Substitutions in an antibody Fv designed against an Asp23/Gls24 family protein

A tryptophan in a helix, flanked by glutamates and small side chains, is the most distinctive residue of this site. The target is an Asp23/Gls24 family envelope stress response protein from Nocardiopsis, possibly a single domain of it. The binder is an antibody Fv whose heavy and light chain residues are marked HC and LC and numbered sequentially along each chain; unmarked residues belong to the target. All structures and binding effects described here are calculated estimates that await experimental testing.

Target sequence: MTGLGHAVARDPGGRTDIPPRVVERVAVQALREVPEAGPARSRVVRAWMSGDNVRLRLRITVRYRRSVTGVADRVRSHVRERVEWATGGRVHHVDIEIAELVR

Starting Fv: VH: QVQLQQSGAELVKPGASVKLSCKASGYTFTRHYMNWVRQRPEQGLEWIGWIRPSSGRTQYNEKFKGKATLTTDTSSSTAYMQLSRLTSEDSAVYFCARHKQFGLLDYWGQGTLVTVSA VL: DIVMTQSPATLSVTPGDRVSLSCRASQSIVEFLHWYQQKSHESPRLLIKYASQLASGIPSRFSGSGSGSDFTLSINSVEPEDVGVYYCQNSDFSPDTFGAGTKLELK

Modelled complex:
Amino acid sequence: MTGLGHAVARDPGGRTDIPPRVVERVAVQALREVPEAGPARSRVVRAWMSGDNVRLRLRITVRYRRSVTGVADRVRSHVRERVEWATGGRVHHVDIEIAELVR
Amino acid sequence: QVQLQQSGAELVKPGASVKLSCKASGYTFTRHYMNWVRQRPEQGLEWIGWIRPSSGRTQYNEKFKGKATLTTDTSSSTAYMQLSRLTSEDSAVYFCARHKQFGLLDYWGQGTLVTVSA
Amino acid sequence: DIVMTQSPATLSVTPGDRVSLSCRASQSIVEFLHWYQQKSHESPRLLIKYASQLASGIPSRFSGSGSGSDFTLSINSVEPEDVGVYYCQNSDFSPDTFGAGTKLELK
Repeated sequence: MTGLGHAVARDPGGRTDIPPRVVERVAVQALREVPEAGPARSRVVRAWMSGDNVRLRLRITVRYRRSVTGVADRVRSHVRERVEWATGGRVHHVDIEIAELVR
Repeated sequence: QVQLQQSGAELVKPGASVKLSCKASGYTFTRHYMNWVRQRPEQGLEWIGWIRPSSGRTQYNEKFKGKATLTTDTSSSTAYMQLSRLTSEDSAVYFCARHKQFGLLDYWGQGTLVTVSA
Repeated sequence: DIVMTQSPATLSVTPGDRVSLSCRASQSIVEFLHWYQQKSHESPRLLIKYASQLASGIPSRFSGSGSGSDFTLSINSVEPEDVGVYYCQNSDFSPDTFGAGTKLELK
């Protein structure tokens, strides 16, 4: 076994052929599933991909009188799981921007 | 080559529990969710649930909550499903299937027959 | 839950026939639909992914079409080895659901 072979196991057909726009659609749908959160009016999501690694930036709304940090944490966790399930990859970061508090 | 080797047939009595296994090879076990699917005699496919080996997270079909419990042992690249309180309604072939992307089940085990008989 | 309805339940054919199998979703699933083939005493095998993309190693006589809620699996010229049951599967973020299957058999 060569030196690098023991560090990483690769599966047959494990490469991901997922356009960033598809990842963004998954992320937006996942965001809509989180109570007390919603998509901002524009530029809701952006995805960057490097191999199997995904980075996300989301612009969200949070319902007034709710913990912003609590809602953001739930958004981050839920979106990560849904995107990782969908893509088979790894979401390295989910950056959350609070665009608006809504009533 | 990707292979999913399932444990052998089970013949059990009503009320018992069984634990089925699915040993994976030919890929990085922790990079793919593992699914379980039931097929009763002369019936279609029913999705039971998935488990994410890297975290132990699961999602179950509501129909199977309380019936099926999914676990993994990452050191042996093996997924398990325990079926509890078996009845004749649980007699079926049970498949494990590897998730690739978007629900796609690209490799299936050979199936394990479970027969529940008094 | 999204209900997947397959028709017909059974399709009797002669080798060489062109056939179409229908799968309808109770709500739009865009293109997140997969087709599987299960031959007698075997496990299911991936046939078509994302409504229309042929899986690796699948003969070109198979094709898939449709989007939204109406999907079709076509076999251009049926061969005897195509006997089996064909299942569609919804995978659009909902819990996975399968249709009841269409059994393809020889006359």

In the starting model, HC Tyr33, HC Trp50 and HC His99 surround Trp85. HC Arg52 forms salt bridges with Glu81 and Glu84, HC Arg57 with Glu81, and HC Arg31 with Asp52. The CDR-H3 residues HC Gln101 and HC Phe102 lie against Ile18 and the end of the Trp85 helix, while LC Phe93 spans that helix and its neighbor. Each mutant is built from, and compared with, the best design so far, called the parent sequence.

(1) The first mutant combines HC Arg57→Phe in CDR-H2 with LC Phe93→His in CDR-L3. The arginine pairs with Glu81, while the phenylalanine rests against Val26, Gln29 and Arg82 and hydrogen-bonds to Arg82 through its backbone. The pair is predicted to be severely damaging, and no reliable binding mode emerges. Losing a complementary charge or making a nonpolar contact more polar could each be responsible.

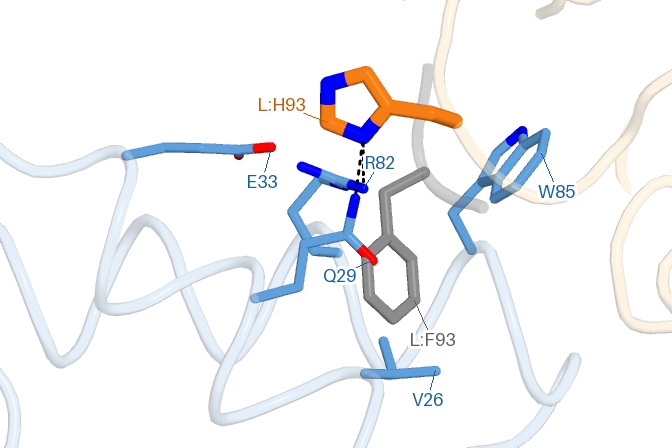
LC Phe93→His near Val26, Gln29, Glu33, Arg82 and Trp85, with the old side chain gray, the new one orange and target residues blue. Throughout, dashed lines are the polar contacts of just the one model drawn; the text goes by what most predictions agree on, which may be fewer bonds.

(2) LC Asp96→Tyr replaces a CDR-L3 residue that only grazes Trp85. The prediction is again one of severe damage, with the Fv finding no dependable position on the target. A large ring may not fit so close to the side chains already around the tryptophan.

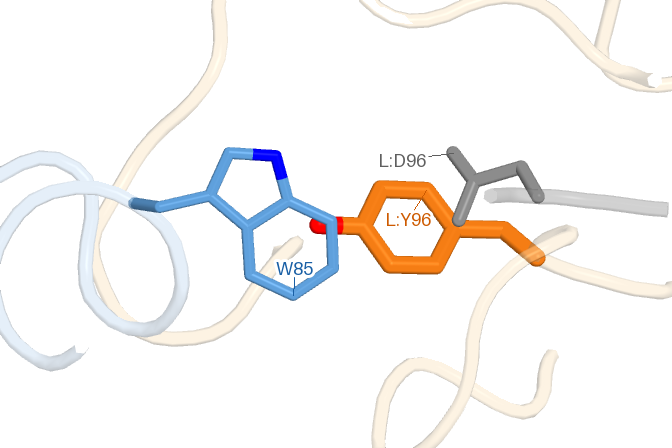
LC Asp96→Tyr beside Trp85.

(3) HC Gly103→Ser in CDR-H3 is paired with LC Val30→Leu in CDR-L1; the original residues brush Trp85 and Arg25, respectively. Together they are predicted to be highly damaging, and the modelled complex becomes too uncertain to interpret. Both add bulk, and serine also restricts the backbone more than glycine, but their effects cannot be separated.

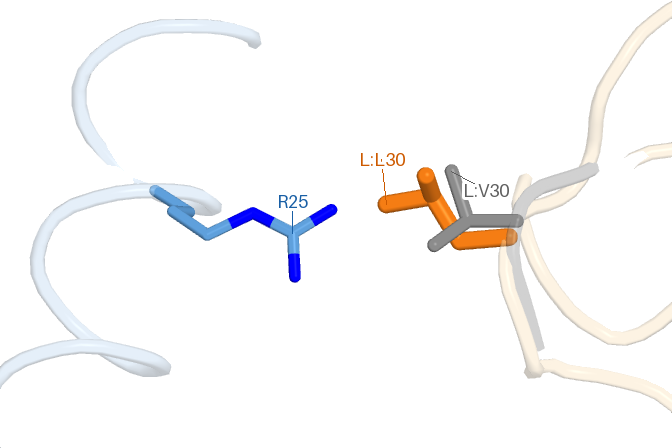
LC Val30→Leu near Arg25, with the mutant superimposed on the parent's pose.

(4) This mutant carries HC Phe102→Leu and, in CDR-L3, LC Ser91→Met. The phenylalanine contacts Ile18, Val22, Val26 and Ala86, and the serine lightly touches Trp85. The combination is predicted to be advantageous and becomes the parent sequence. The leucine gives up Val26 but keeps the other contacts, including a backbone hydrogen bond with Ala86, while the methionine just reaches Val26 and Trp85. As the Fv shifts, HC Gln101 gains a hydrogen bond to the Thr16 backbone, LC Phe93 meets Trp85, and HC His99 loses its hydrogen bond to the Trp85 backbone. Flexible aliphatic side chains may fit this hydrophobic patch better, although neither substitution can be credited alone.

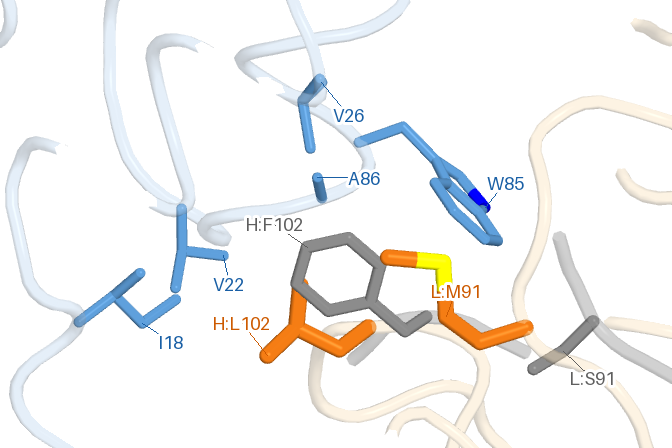
HC Phe102→Leu and LC Ser91→Met with Ile18, Val22, Val26, Trp85 and Ala86.

(5) LC Pro95→Gly alters a CDR-L3 position with no persistent target contact. It is predicted to be advantageous and is carried forward. The glycine makes no contact either, but the Fv moves and LC Phe93 comes against Glu81. HC Tyr33 and HC Arg52 lose their polar interactions with Glu81, and HC Arg52 packs less closely with Glu84. These contacts do not readily explain the gain; a more flexible loop may seat LC Phe93 better.

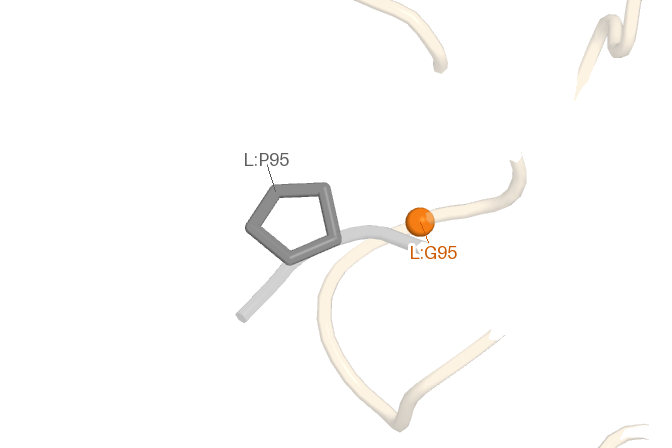
LC Pro95→Gly, with no target residue near enough to show.

(6) HC Arg52→Lys changes the CDR-H2 residue that forms a salt bridge with Glu84. The exchange is predicted to be tolerated, with no clear benefit, so the parent sequence stands. Lysine keeps the bridge despite a shift in pose, suggesting that positive charge matters more here than the guanidinium group itself.

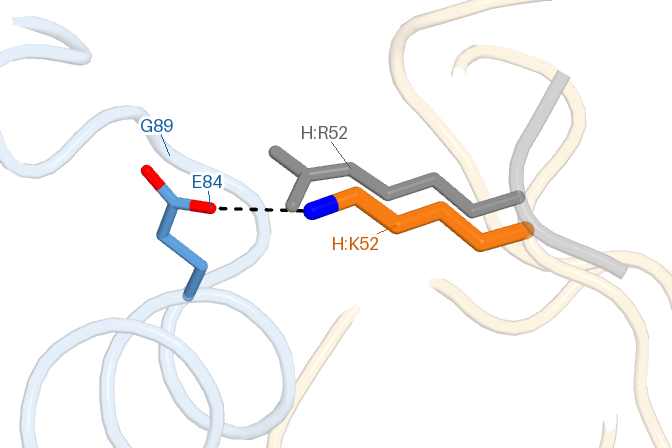
HC Arg52→Lys with Glu84 and Gly89.

(7) In CDR-H3, HC His99→Leu replaces a ring that lies against Trp85. The predicted effect is damaging. Leucine still contacts the tryptophan, but the Fv moves and HC Arg31 ends up near the like-charged Arg90. That repulsion, or a poorer match to the indole than the flat histidine offers, may account for the loss.

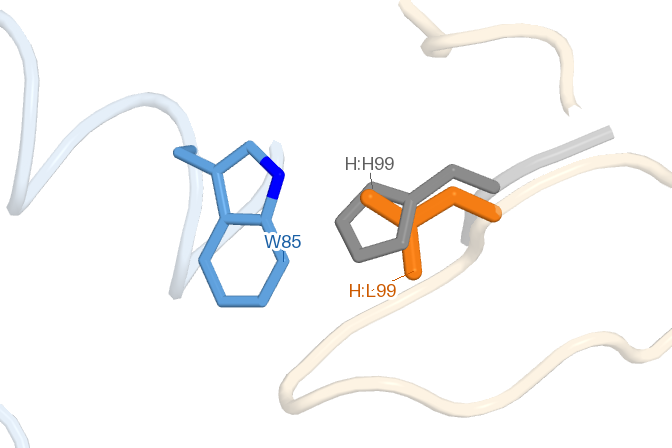
HC His99→Leu beside Trp85.

(8) HC Arg31→Phe substitutes the CDR-H1 partner of Asp52. This mutant is predicted to be tolerated, performing much like the parent sequence, and is not adopted. The salt bridge disappears and the ring only skims Gly88, so the charge pair appears to be dispensable in this background.

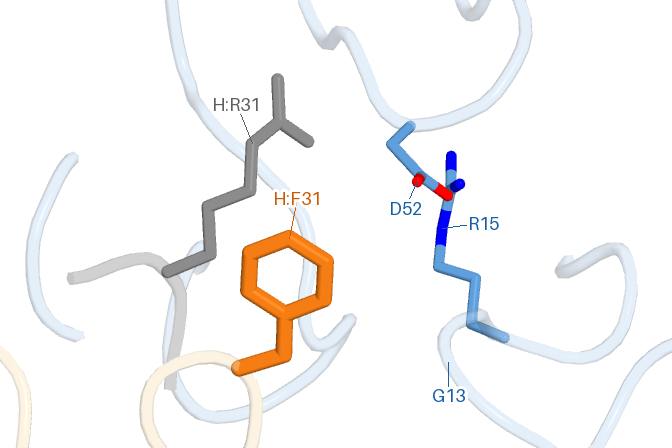
HC Arg31→Phe with Gly13, Arg15 and Asp52.

(9) LC Glu31→Leu in CDR-L1 accompanies LC Asp96→Ser. The glutamate makes marginal contact with Arg25, and the aspartate has no steady contact in this parent. Prediction finds the pair advantageous, and both enter the parent sequence. The Fv repositions and the leucine settles against Trp85, while the serine stays clear of the target. Extra nonpolar cover for the tryptophan is a plausible cause, as is less negative charge near an acidic helix, but the individual contributions are unknown.

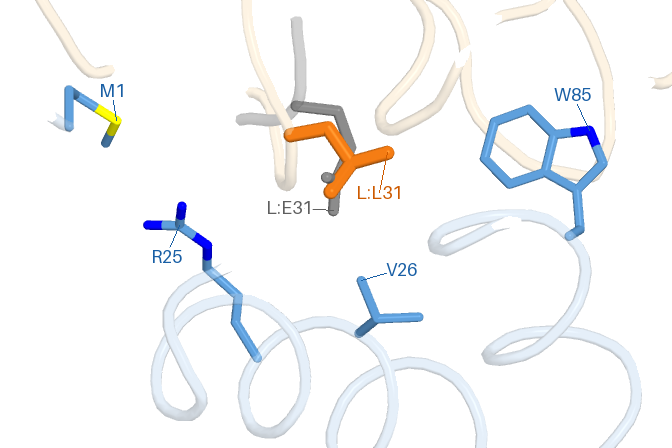
LC Glu31→Leu with Met1, Arg25, Val26 and Trp85.

(10) HC Leu104→Val and HC Leu105→Phe change CDR-H3 residues that do not steadily touch the target. They are predicted to be damaging and are discarded. Neither new side chain engages the target, yet HC Leu102 loses Val22 and LC Leu31 loses Trp85. HC Lys100 gains contact with Gly14 and a salt bridge to Asp52, and HC Arg52 packs closer to Glu84, apparently without compensating. The original leucines may help hold the loop in shape.

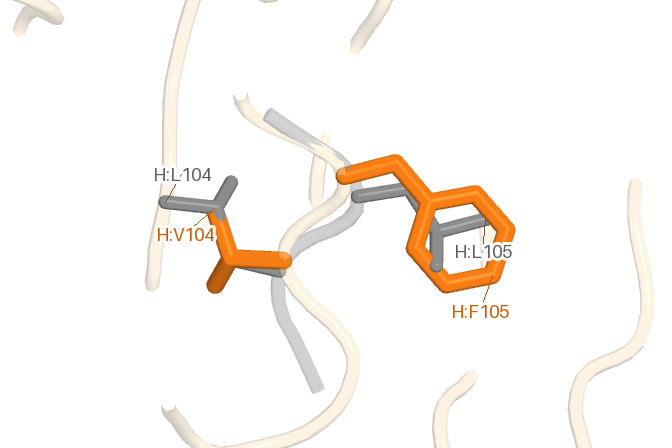
HC Leu104→Val and HC Leu105→Phe, with no target residue near enough to show.

(11) LC Phe32→Val shortens a CDR-L1 side chain that rests against Val22. Severe damage is predicted. The valine makes no lasting target contact, and LC Phe93 also loses Glu81. The ring probably supplies the reach needed to cover Val22 and may steady the neighboring loop.

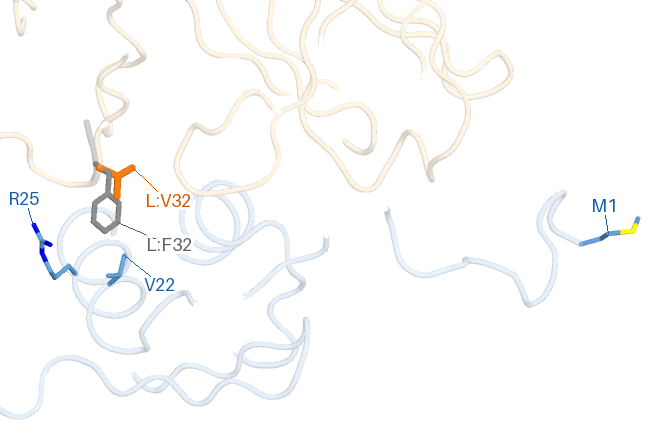
LC Phe32→Val with Met1, Val22 and Arg25.

(12) Here HC Arg52→Lys and LC Phe32→Val are combined, altering the partners of Glu84 and Val22. This mutant is also predicted to be strongly damaging. Lysine preserves the salt bridge, but the Val22 contact is gone and LC Leu31 leaves Trp85. Since the lysine alone is tolerated in an earlier parent and the valine alone is damaging, the valine is the likely cause.

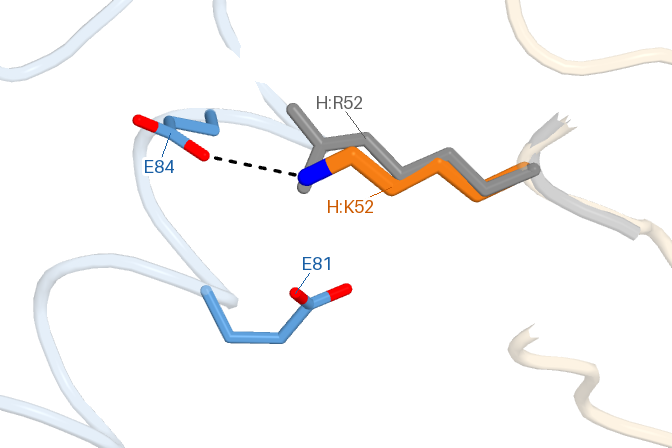
HC Arg52→Lys with Glu81 and Glu84.

(13) LC Ile29→Glu, at a CDR-L1 position without steady target contact, joins LC Phe32→Val at the residue facing Val22. The result is predicted to be severely damaging. In a shifted pose, the glutamate forms a salt bridge with Arg25, HC Arg57 lies against Glu81, and LC Phe93 trades Glu81 for Val26 and Gln29. The valine again misses Val22, and LC Leu31 loses Trp85. The new charge pair does not seem to replace the lost hydrophobic packing.

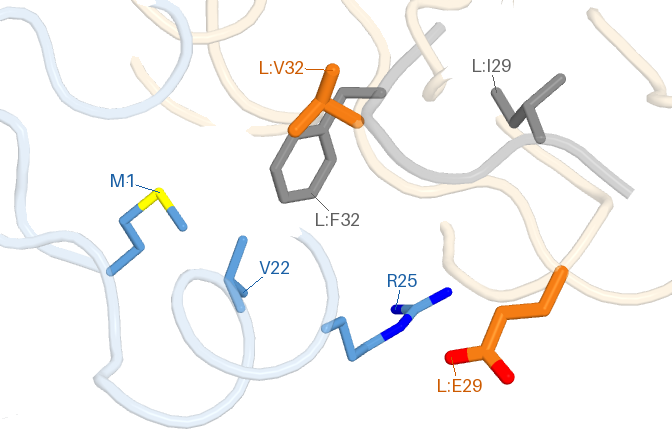
LC Ile29→Glu and LC Phe32→Val with Met1, Val22 and Arg25.

(14) LC Ala55→Gly removes a methyl group from a CDR-L2 position that does not engage the target. It is predicted to be tolerated but brings no gain, leaving the parent sequence unchanged. The glycine likewise makes no steady contact, consistent with a minor role.

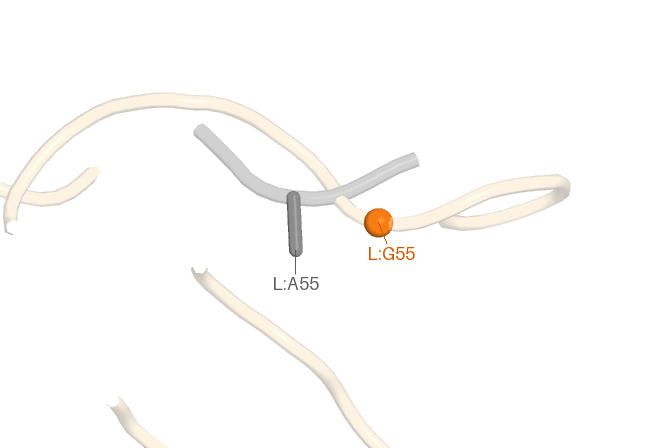
LC Ala55→Gly, with no target residue near enough to show.

(15) HC Arg31→Tyr again replaces the arginine paired with Asp52. The substitution is predicted to be damaging. Tyrosine loses the salt bridge and only brushes Arg15 and Gly88. Because phenylalanine also loses the bridge and is tolerated, that loss alone is an incomplete explanation; the hydroxyl or the different parent sequence may matter.

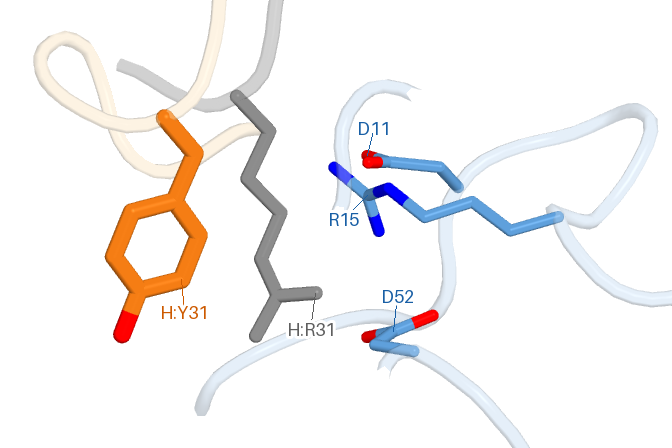
HC Arg31→Tyr with Asp11, Arg15 and Asp52.

(16) LC Ser52→Asn changes a CDR-L2 residue with no sustained target contact. The prediction is neutral: the substitution is tolerated but not retained. Asparagine also stays off the target, so exchanging small polar side chains here probably matters little.

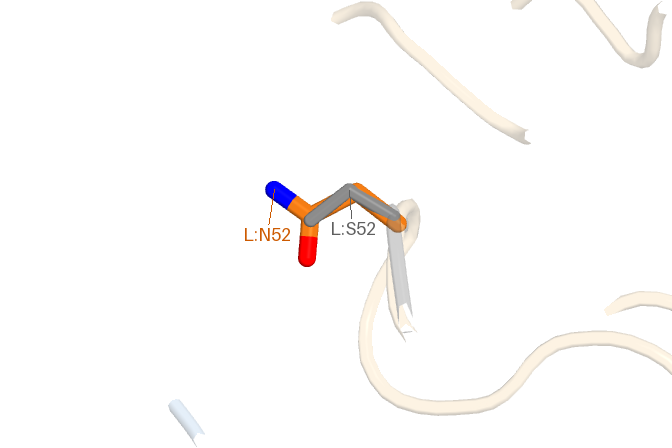
LC Ser52→Asn, with no target residue near enough to show.

The best design overall is mutant 9, which carries HC Phe102→Leu, LC Glu31→Leu, LC Ser91→Met, LC Pro95→Gly and LC Asp96→Ser. It is predicted to be a large improvement on the starting Fv, although its modelled interface is only moderately confident.

Final Fv: VH: QVQLQQSGAELVKPGASVKLSCKASGYTFTRHYMNWVRQRPEQGLEWIGWIRPSSGRTQYNEKFKGKATLTTDTSSSTAYMQLSRLTSEDSAVYFCARHKQLGLLDYWGQGTLVTVSA VL: DIVMTQSPATLSVTPGDRVSLSCRASQSIVLFLHWYQQKSHESPRLLIKYASQLASGIPSRFSGSGSGSDFTLSINSVEPEDVGVYYCQNMDFSGSTFGAGTKLELK

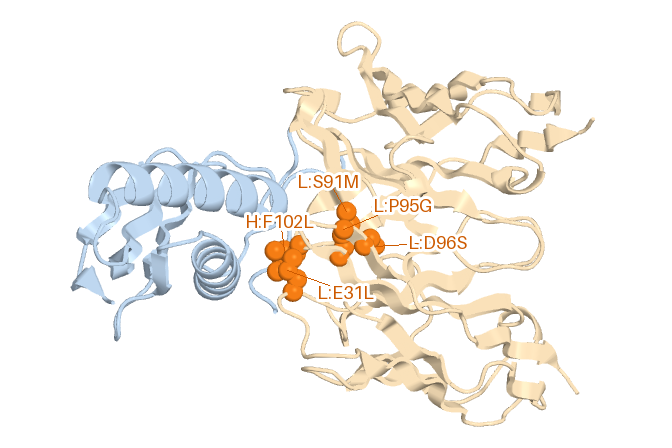
The final complex, with the target pale blue, the Fv pale orange and side chains that differ from the start as orange spheres.

Against this target, the predictions favor enclosing Trp85 with rings at HC 33, HC 50, HC 99 and LC 93 and aliphatic side chains at LC 31 and LC 91. The adjacent patch of Ile18, Val22 and Ala86 suits leucine at HC 102, with the long reach of phenylalanine at LC 32 covering Val22. Positive charges at HC 52 and HC 57 match Glu84 and Glu81, and lysine can serve at the former. HC Arg31 pairs with Asp52, though the evidence for its importance is mixed. HC Thr28, HC Arg98, HC Lys100 and HC Gln101 hydrogen-bond along the loop from Asp11 to Thr16 in the final model, but these positions are untested.

The predictions also favor glycine at LC 95 and a small residue at LC 96. They argue against shrinking LC Phe32, replacing HC His99 with leucine or placing tyrosine at LC 96. They also disfavor the paired substitutions tried at HC 57 and LC 93, at HC 103 and LC 30, and at HC 104 and HC 105, where the harm cannot be assigned to a single position.